Scientist: What is the starting design, and how does it sit on its target?

Colleague: It is an 89-residue minibinder with no reliably predicted position on its target, a putative HNHc nuclease from Lactobacillales. Every structure and outcome here is a model's prediction, untested by experiment.

Scientist: The target reads: MELRAEITRQEGNEITLKLYDPLEVKTLLNSQYRGKYWAVVDTYEQDKITDDQRKHIYALFKDYEEYTGVPLDAVEAKFKYDFMVEQNMDELPSLARNNMSLKAASEFISYLVTYCIQNDIPFRKQQFYLTTDTSIMLYAMLMKRICWSCGKRNAEIAHVEAVGMGRDRKSIDHTQHHFMSLCSDCHKRQHQMGIESFMQTEHIKPIKLKYEELKQIGVM

The starting binder reads: MDEQIEKLAKQIKEARNDQDYLDLSRSNRDEFETLYAFFFGGDDDFRHDRSLFRNRKDIIHFLRILKKHGVDFDRLLLALRRRFRRRRR

Backbone model:
Amino acid sequence: MELRAEITRQEGNEITLKLYDPLEVKTLLNSQYRGKYWAVVDTYEQDKITDDQRKHIYALFKDYEEYTGVPLDAVEAKFKYDFMVEQNMDELPSLARNNMSLKAASEFISYLVTYCIQNDIPFRKQQFYLTTDTSIMLYAMLMKRICWSCGKRNAEIAHVEAVGMGRDRKSIDHTQHHFMSLCSDCHKRQHQMGIESFMQTEHIKPIKLKYEELKQIGVM
Amino acid sequence: MDEQIEKLAKQIKEARNDQDYLDLSRSNRDEFETLYAFFFGGDDDFRHDRSLFRNRKDIIHFLRILKKHGVDFDRLLLALRRRFRRRRR
């Protein structure tokens, strides 16, 4: 039985739920096992896949079809399978509005874009509406020096934090800094807008990189 | 058992043209038809008792083996589609 509730308090492994309707006695008694009353608590997924996300997913399938010649129904089958394996799912994912969460759709878009980047398949610029980070996609673009804003190749690695000159630069722990991949035009626009406005307009967040990754891209 | 599945996966990896896929689909009709149903068909097309795949988990396991062998899924899916998809007209 599903009950509506508000989570009103959390401390460690204890949460307090305020039910919207009183718990019926028969429901409580039915939850009894070995001297305790048991429940499963699932947090409500507020949003499902949006029409814009579905449109973006099918546009990416179409971009793949146009580049490879693989028919659209086969493209859909391919990428649903690939995503199923990547996410260790037991069934092919469904793009129907009630069958995919906003988060899962965001992750699928990130997977598709990353795949296209890694396989040199052109795709149109996308605005990604994120409830969770798309760090895998943005990471893949950064490591390939693809501009996060316009998709142009040979992008610059933009530092968010100011970097001093001389001795201060050599002492800086770049693993604590945040980075973006921006072509020269978009990097200039970011400087003109300021970082906060740019992040908000582009729907992106700069990312931290580990030591090995910084070495790979030539920052360290 | 897993040996038969692995053998089929190697044969698919070694297919180099449309004729090779056609030959494999004729020699392994039940397996290829089951794969087609998994990707393109509904549950009603799934045949458990004729192929190496006894359930959907066997199919998923086989497809992971194909991915491990580097099989070109674009080509595989095209071959399945060409072999088993009926023309509407």
């Amino acid at each position: 039985m599903e009950l509506r509730a508000e989570i009103t308090r959390q401390e460690g492994n204890e949460i307090t739920l305020k039910l919207y309707d009183p718990l019926e006695v028969k429901t409580l008694l039915n939850s009894q096992y070995r001297g305790k009353y048991w429940a499963v608590v699932d947090t409500y997924e507020q949003d499902k896949i949006t029409d814009d996300q579905r449109k973006h997913i099918y546009a990416l399938f179409k971009d793949y079809e146009e580049y490879t010649g693989v028919p659209l129904d086969a493209v859909e089958a391919k990428f649903k399978y690939d995503f199923m394996v990547e996410q260790n799912m037991d069934e092919l994912p469904s793009l129907a509005r009630n069958n995919m969460s906003l988060k899962a759709a965001s992750e699928f878009i990130s997977y598709l874009v990353t795949y296209c980047i890694q396989n040199d398949i052109p795709f149109r610029k996308q605005q990604f509406y994120l409830t969770t980070d798309t760090s895998i996609m943005l990471y893949a673009m950064l490591m390939k020096r693809i501009c996060w804003s316009c998709g142009k190749r040979n992008a610059e690695i933009a530092h968010v934090e100011a970097v001093g000159m001389g001795r201060d630069r050599k002492s800086i722990d770049h693993t604590q800094h945040h980075f973006m991949s921006l072509c020269s035009d978009c990097h200039k626009r970011q400087h003109q807008m300021g970082i906060e406005s740019f992040m908000q307009t582009e729907h992106i967040k700069p990312i931290k990189l580990k030591y090995e990754e910084l070495k790979q891209i030539g920052v360290m | 058992m897993d040996e038969q599945i692995e053998k089929l996966a190697k044969q698919i990896k070694e297919a180099r043209n449309d004729q090779d896929y056609l030959d494999l689909s004729r020699s392994n009709r039940d397996e290829f038809e089951t794969l087609y149903a998994f990707f393109f068909g509904g549950d009603d097309d799934f045949r458990h008792d004729r192929s190496l795949f006894r359930n959907r988990k066997d199919i998923i396991h086989f497809l992971r083996i194909l991915k491990k062998h580097g099989v070109d899924f674009d080509r595989l899916l095209l071959a399945l589609r060409r072999r088993f998809r009926r023309r509407r007209r």

Mutations are always in the binder, and the template is the best design so far. How does the F39I, R81F mutant stack up against the start on binding?

Colleague: Behind it, by prediction. Neither design has a clear pose, so contacts can't explain why.

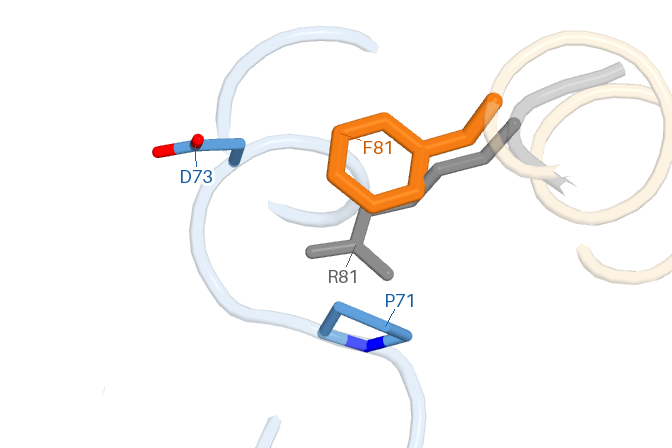
R81F beside target P71 and D73, with the old side chain gray, the new one orange and target residues blue. Dashes in these pictures mark polar contacts in a single prediction; the discussion ignores those that don't recur across predictions.

Scientist: What's the predicted effect of F38L, I60V, K67I and R85Y on binding?

Colleague: Negative. Trading two positive charges for more hydrophobic side chains, alongside two size reductions, still leaves the binder unplaced.

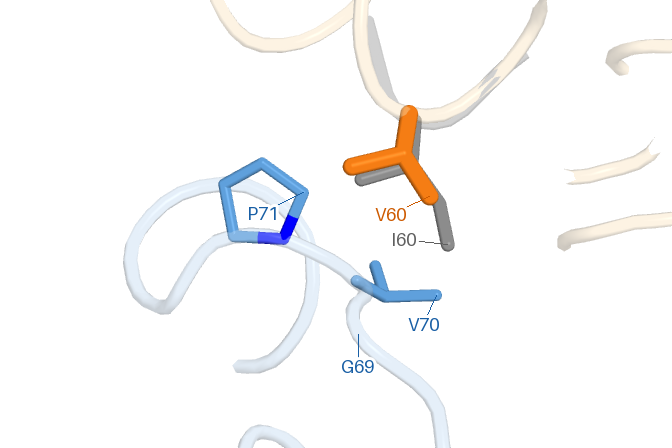
I60V beside target G69, V70 and P71, with the old binder laid onto the new pose.

Scientist: Would the F39H, R56H mutant bind weaker than the template, or stronger?

Colleague: Probably neither; they are modelled as roughly equal. Histidines in helices 3 and 4 bring no definite pose, and the template stays.

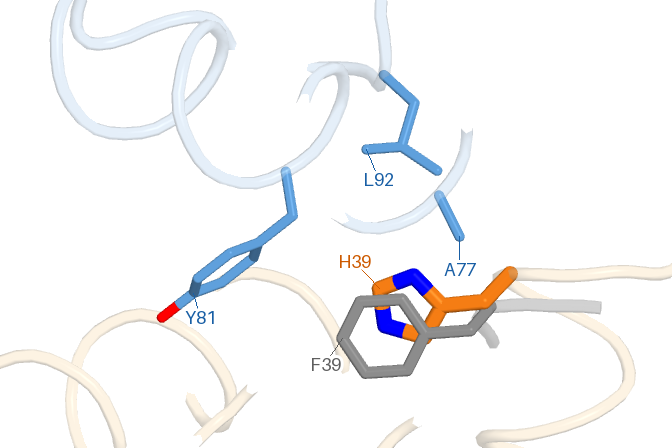
F39H with target A77, Y81 and L92.

Scientist: Does the K67W, D74R mutant bind less well than the template?

Colleague: Yes, less well, the model suggests. Its placement is also uncertain, so the cause is unclear.

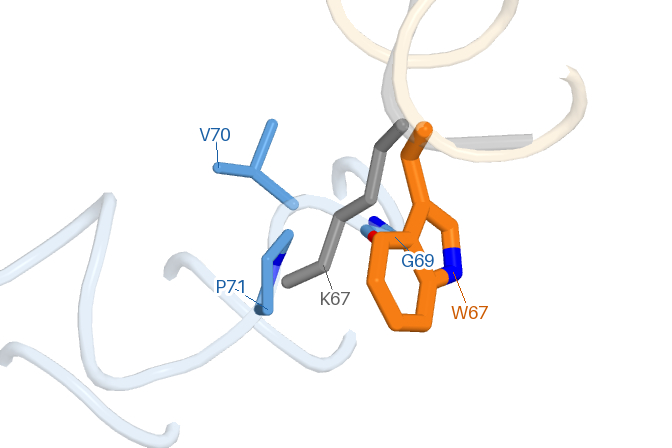
K67W near target G69, V70 and P71, with the old binder superimposed on the new pose.

Scientist: How does I60V with L77I, in helices 4 and 5, compare with the template?

Colleague: Far ahead in predicted binding, and it becomes the template. A defined pose appears: binder V60 rests against target M84 and D90, and binder I77 against target A74, A77 and K78. Both branched side chains may fit these surfaces better, though neither earns the credit alone.

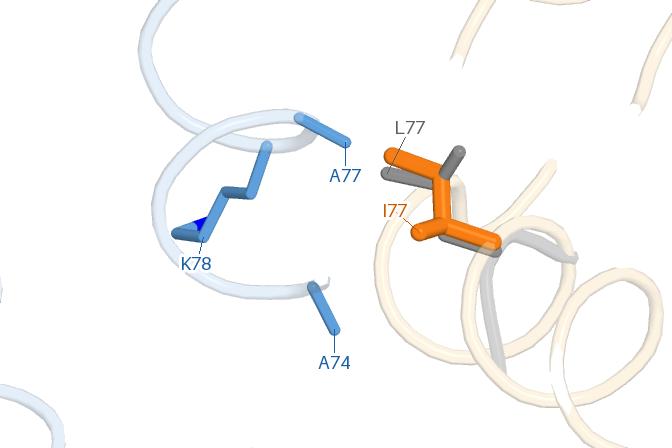
L77I with target A74, A77 and K78, the old binder overlaid on the new pose.

Scientist: Next to that isoleucine, binder L78 grazes target V70, P71 and A74. What's the effect of I77R with L78W?

Colleague: Strongly negative for predicted binding. The pose becomes uncertain, perhaps because arginine puts a charge against the target's alanines, or because tryptophan crowds the interface.

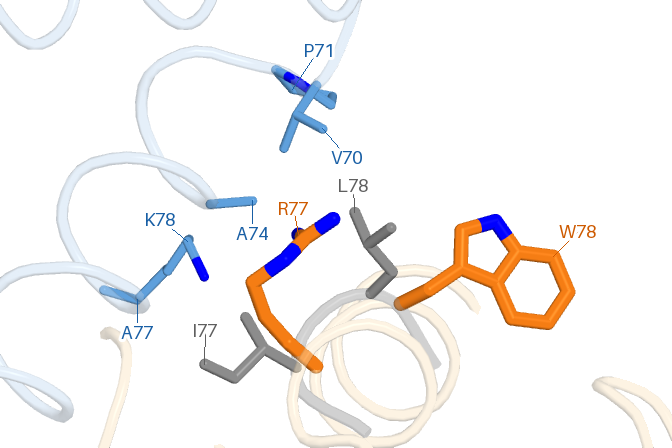
I77R and L78W laid onto the earlier pose, with target V70, P71, A74, A77 and K78.

Scientist: Take R64Y, F73Y, D74N and I77T. Binder R64 hydrogen-bonds to target N88 and the M89 backbone, F73 touches target Y81, D74 pairs with target K78, and I77 covers the alanines. Weaker or stronger?

Colleague: Much weaker, the model expects, with no dependable pose. Losing a salt bridge and making position 77 polar are plausible causes.

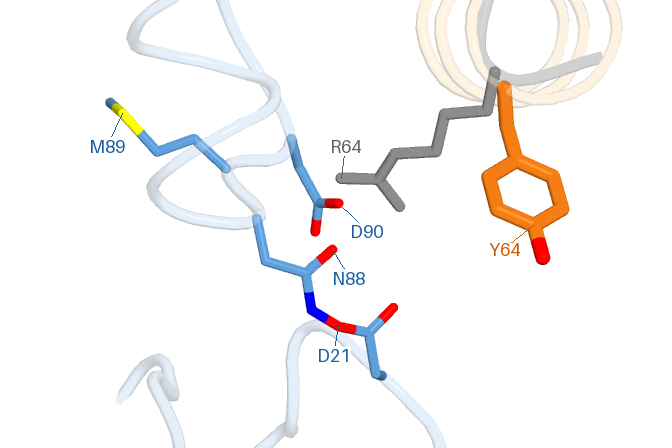
R64Y placed on the earlier pose, near target N88, M89 and D90.

Scientist: Binder R56 forms a salt bridge with target E91. Does R56P bind less well when combined with F73Y, D74E and L78I, at those helix 5 contacts?

Colleague: Yes, predicted binding falls. Binder E74 keeps the bridge to target K78 and hydrogen-bonds to target Y64, while Y73 adds target D82. But P56 only brushes target D90, and its lost salt bridge may outweigh those gains.

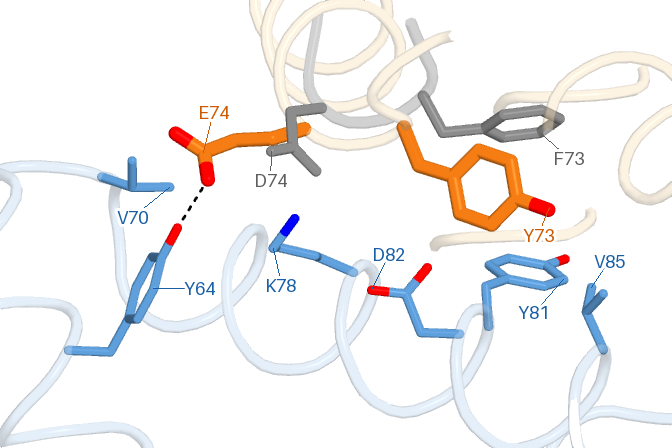
D74E and F73Y with target Y64, K78, Y81 and D82.

Scientist: Binder F38 touches target L92, V60 meets target M84 and D90, and R81 and R85 both pair with target D73. How does F38E, V60H, R81Y, R85Q stack up?

Colleague: Far behind the template in the predictions, without a settled pose. It makes two hydrophobic contacts polar and removes both charges facing target D73; either could hurt.

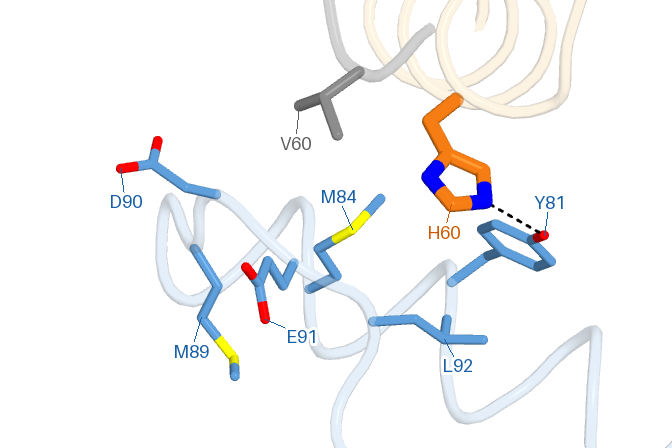
V60H among target Y81, M84, D90 and L92.

Scientist: And the effect of V60E alone, at that same spot?

Colleague: Strongly negative, as computed, and the pose is no longer clear. Glutamate probably suits neither the target's nonpolar M84 nor its acidic D90 and E91.

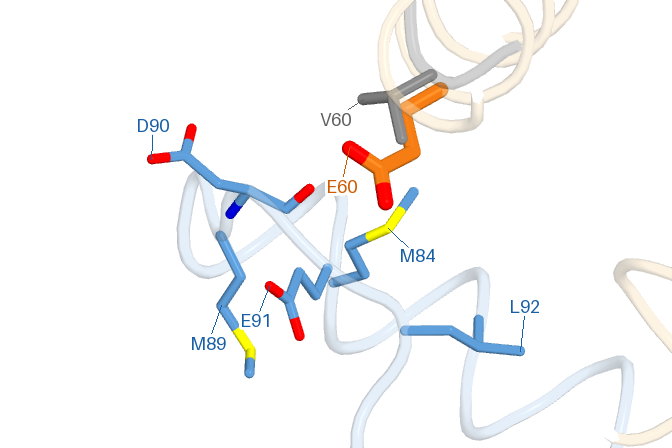
V60E beside target M84, D90, E91 and L92.

Scientist: R64N and I77M change the hydrogen bonder to target N88 and M89 and the residue covering the alanines. Would that bind weaker or stronger?

Colleague: Weaker, by prediction. Binder N64 hydrogen-bonds to target Y81 instead, M77 misses target A77, and R56 loses its bridge to target E91. New contacts elsewhere, including binder K67 with target D82, apparently don't compensate.

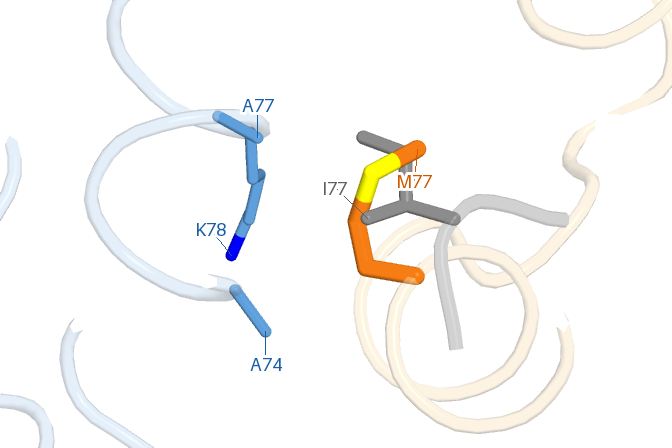
I77M with target A74, A77 and K78.

Scientist: Binder F73 lies against target Y81. Does the F73M mutant bind less well?

Colleague: No, it is predicted to bind better, and it becomes the template. Methionine touches the same tyrosine, and binder D74 now sits near the like-charged target D82, so the contacts don't explain the gain. A flexible chain might simply fit the ring more comfortably.

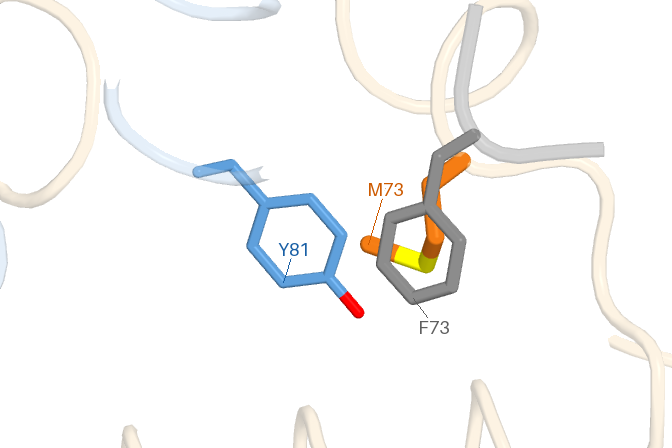
F73M beside target Y81.

Scientist: Consider F38H, F39Y, L63M and I77K. On the target, the old residues touch L92, then A77 and Y81, then Y81, then both alanines, respectively. How does this mutant compare?

Colleague: Far behind in modelled binding, with no trustworthy pose. As with I77R, charge against the alanines is a suspect, though neither mutant isolates it.

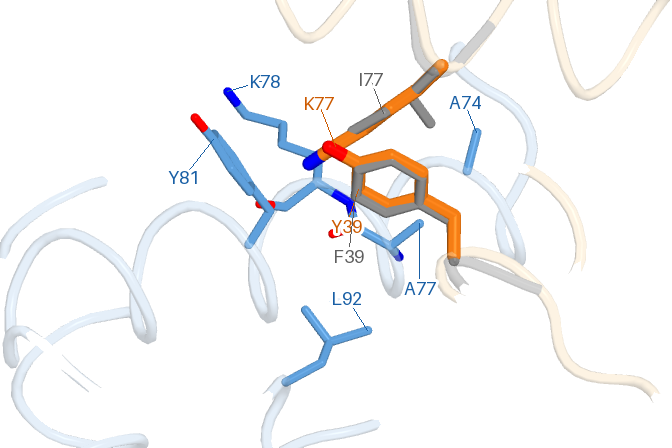
F39Y and I77K overlaid on the earlier pose, with target A74, A77, Y81 and L92.

Scientist: What's the effect of F38Y, K67R, M73F and R81F? The first three sites touch target L92, V85 and Y81, respectively; the last touches target P71 and pairs with D73.

Colleague: Neutral, by prediction, so the template stays. All four keep their neighbours, and binder R67 adds a hydrogen bond to target Y81. That may help offset losing the salt bridge and some packing elsewhere.

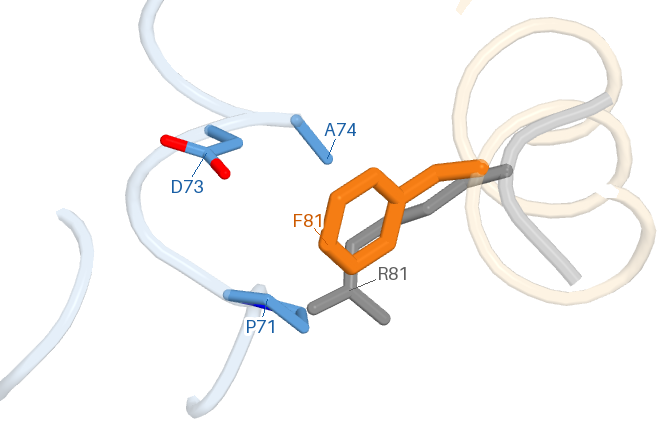
R81F with target P71, D73 and A74.

Scientist: Now T34Q, F39L, D74F and R82E. Binder T34 and R82 make no lasting contact, F39 touches target A77 and Y81, and D74 pairs with target K78 near D82. Weaker or stronger?

Colleague: Stronger, the model expects, and all four enter the template. Binder F74 nestles among target Y64, V70, K78 and F79, while L39 makes only light contact and Q34 and E82 stay off the interface. Aromatic packing and relief of charge repulsion may outweigh the lost salt bridge, but D74F isn't tested alone.

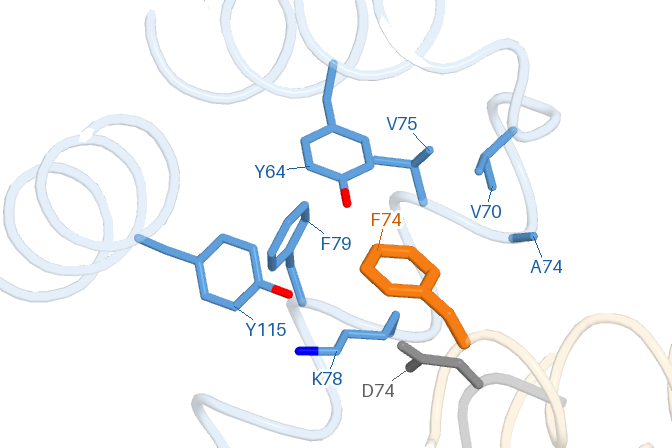
D74F among target Y64, V70, K78 and F79.

Scientist: Binder L63 touches target Y81 and M84, and R64 meets target V85 and the M89 backbone. Does L63V, R64V bind less well with F74Y and I77Y added at those helix 5 patches?

Colleague: Yes, far less well in the predictions, and its position is unresolved. The tyrosines may overfill their sites, and the valines may be too short to keep helix 4's contacts.

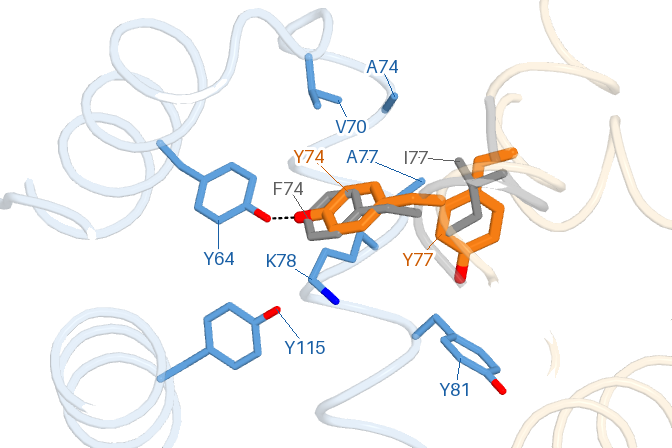
F74Y and I77Y set on the earlier pose, with target Y64, V70, A74, A77 and K78.

Scientist: Binder F38 now lies against target M84, E91 and L92, and R81 still pairs with target D73. How does F38R with R81Y stack up?

Colleague: Far behind on computed binding. Binder R38 trades its packing for a salt bridge to target E91, binder Y81 keeps its packing without the bridge, and F74 loses target F79. Since an earlier mutant tolerates R81F, losing the ring at 38 seems the likelier cause.

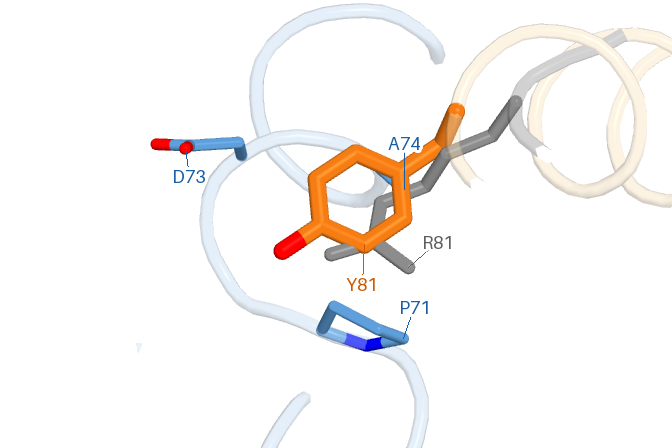
R81Y beside target P71, D73 and A74.

Scientist: Which design is best overall?

Colleague: The one carrying T34Q, F39L, I60V, F73M, D74F, L77I and R82E. It is predicted to bind far better than the start, with a well-defined interface.

Its sequence is: MDEQIEKLAKQIKEARNDQDYLDLSRSNRDEFEQLYAFLFGGDDDFRHDRSLFRNRKDIVHFLRILKKHGVDMFRLILALRERFRRRRR

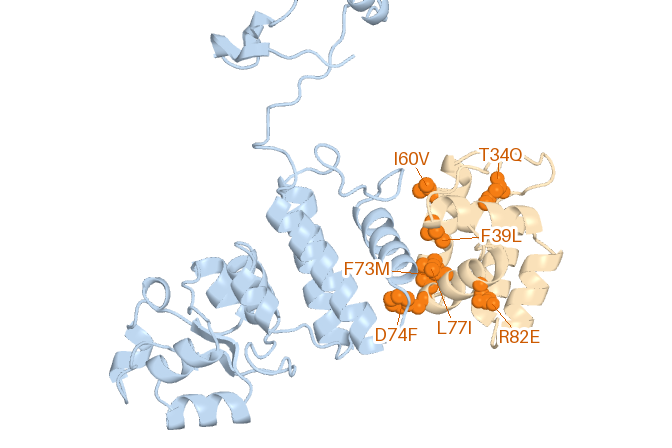
The final complex, with the target pale blue, the binder pale orange and side chains that differ from the start as orange spheres.

Scientist: So what does this target want from a binder?

Colleague: The predictions favor a hydrophobic centre edged with positive charges. On binder helix 5, that means isoleucine at 77 over the target's alanines, phenylalanine at 74 against target Y64, V70 and F79, and methionine at 73 beside target Y81. Binder F38, V60 and L63 gather around target M84, and binder F40 also covers the alanines. At the edges, binder R56, K67 and R81 pair with target E91, D82 and D73, respectively, while binder R64 hydrogen-bonds to the target's M89 backbone.

The clearest thing to avoid is glutamate at binder position 60. The predictions also disfavor charged, polar or bulky residues at 77 and charge in place of the ring at 38, though that evidence comes from combined mutations.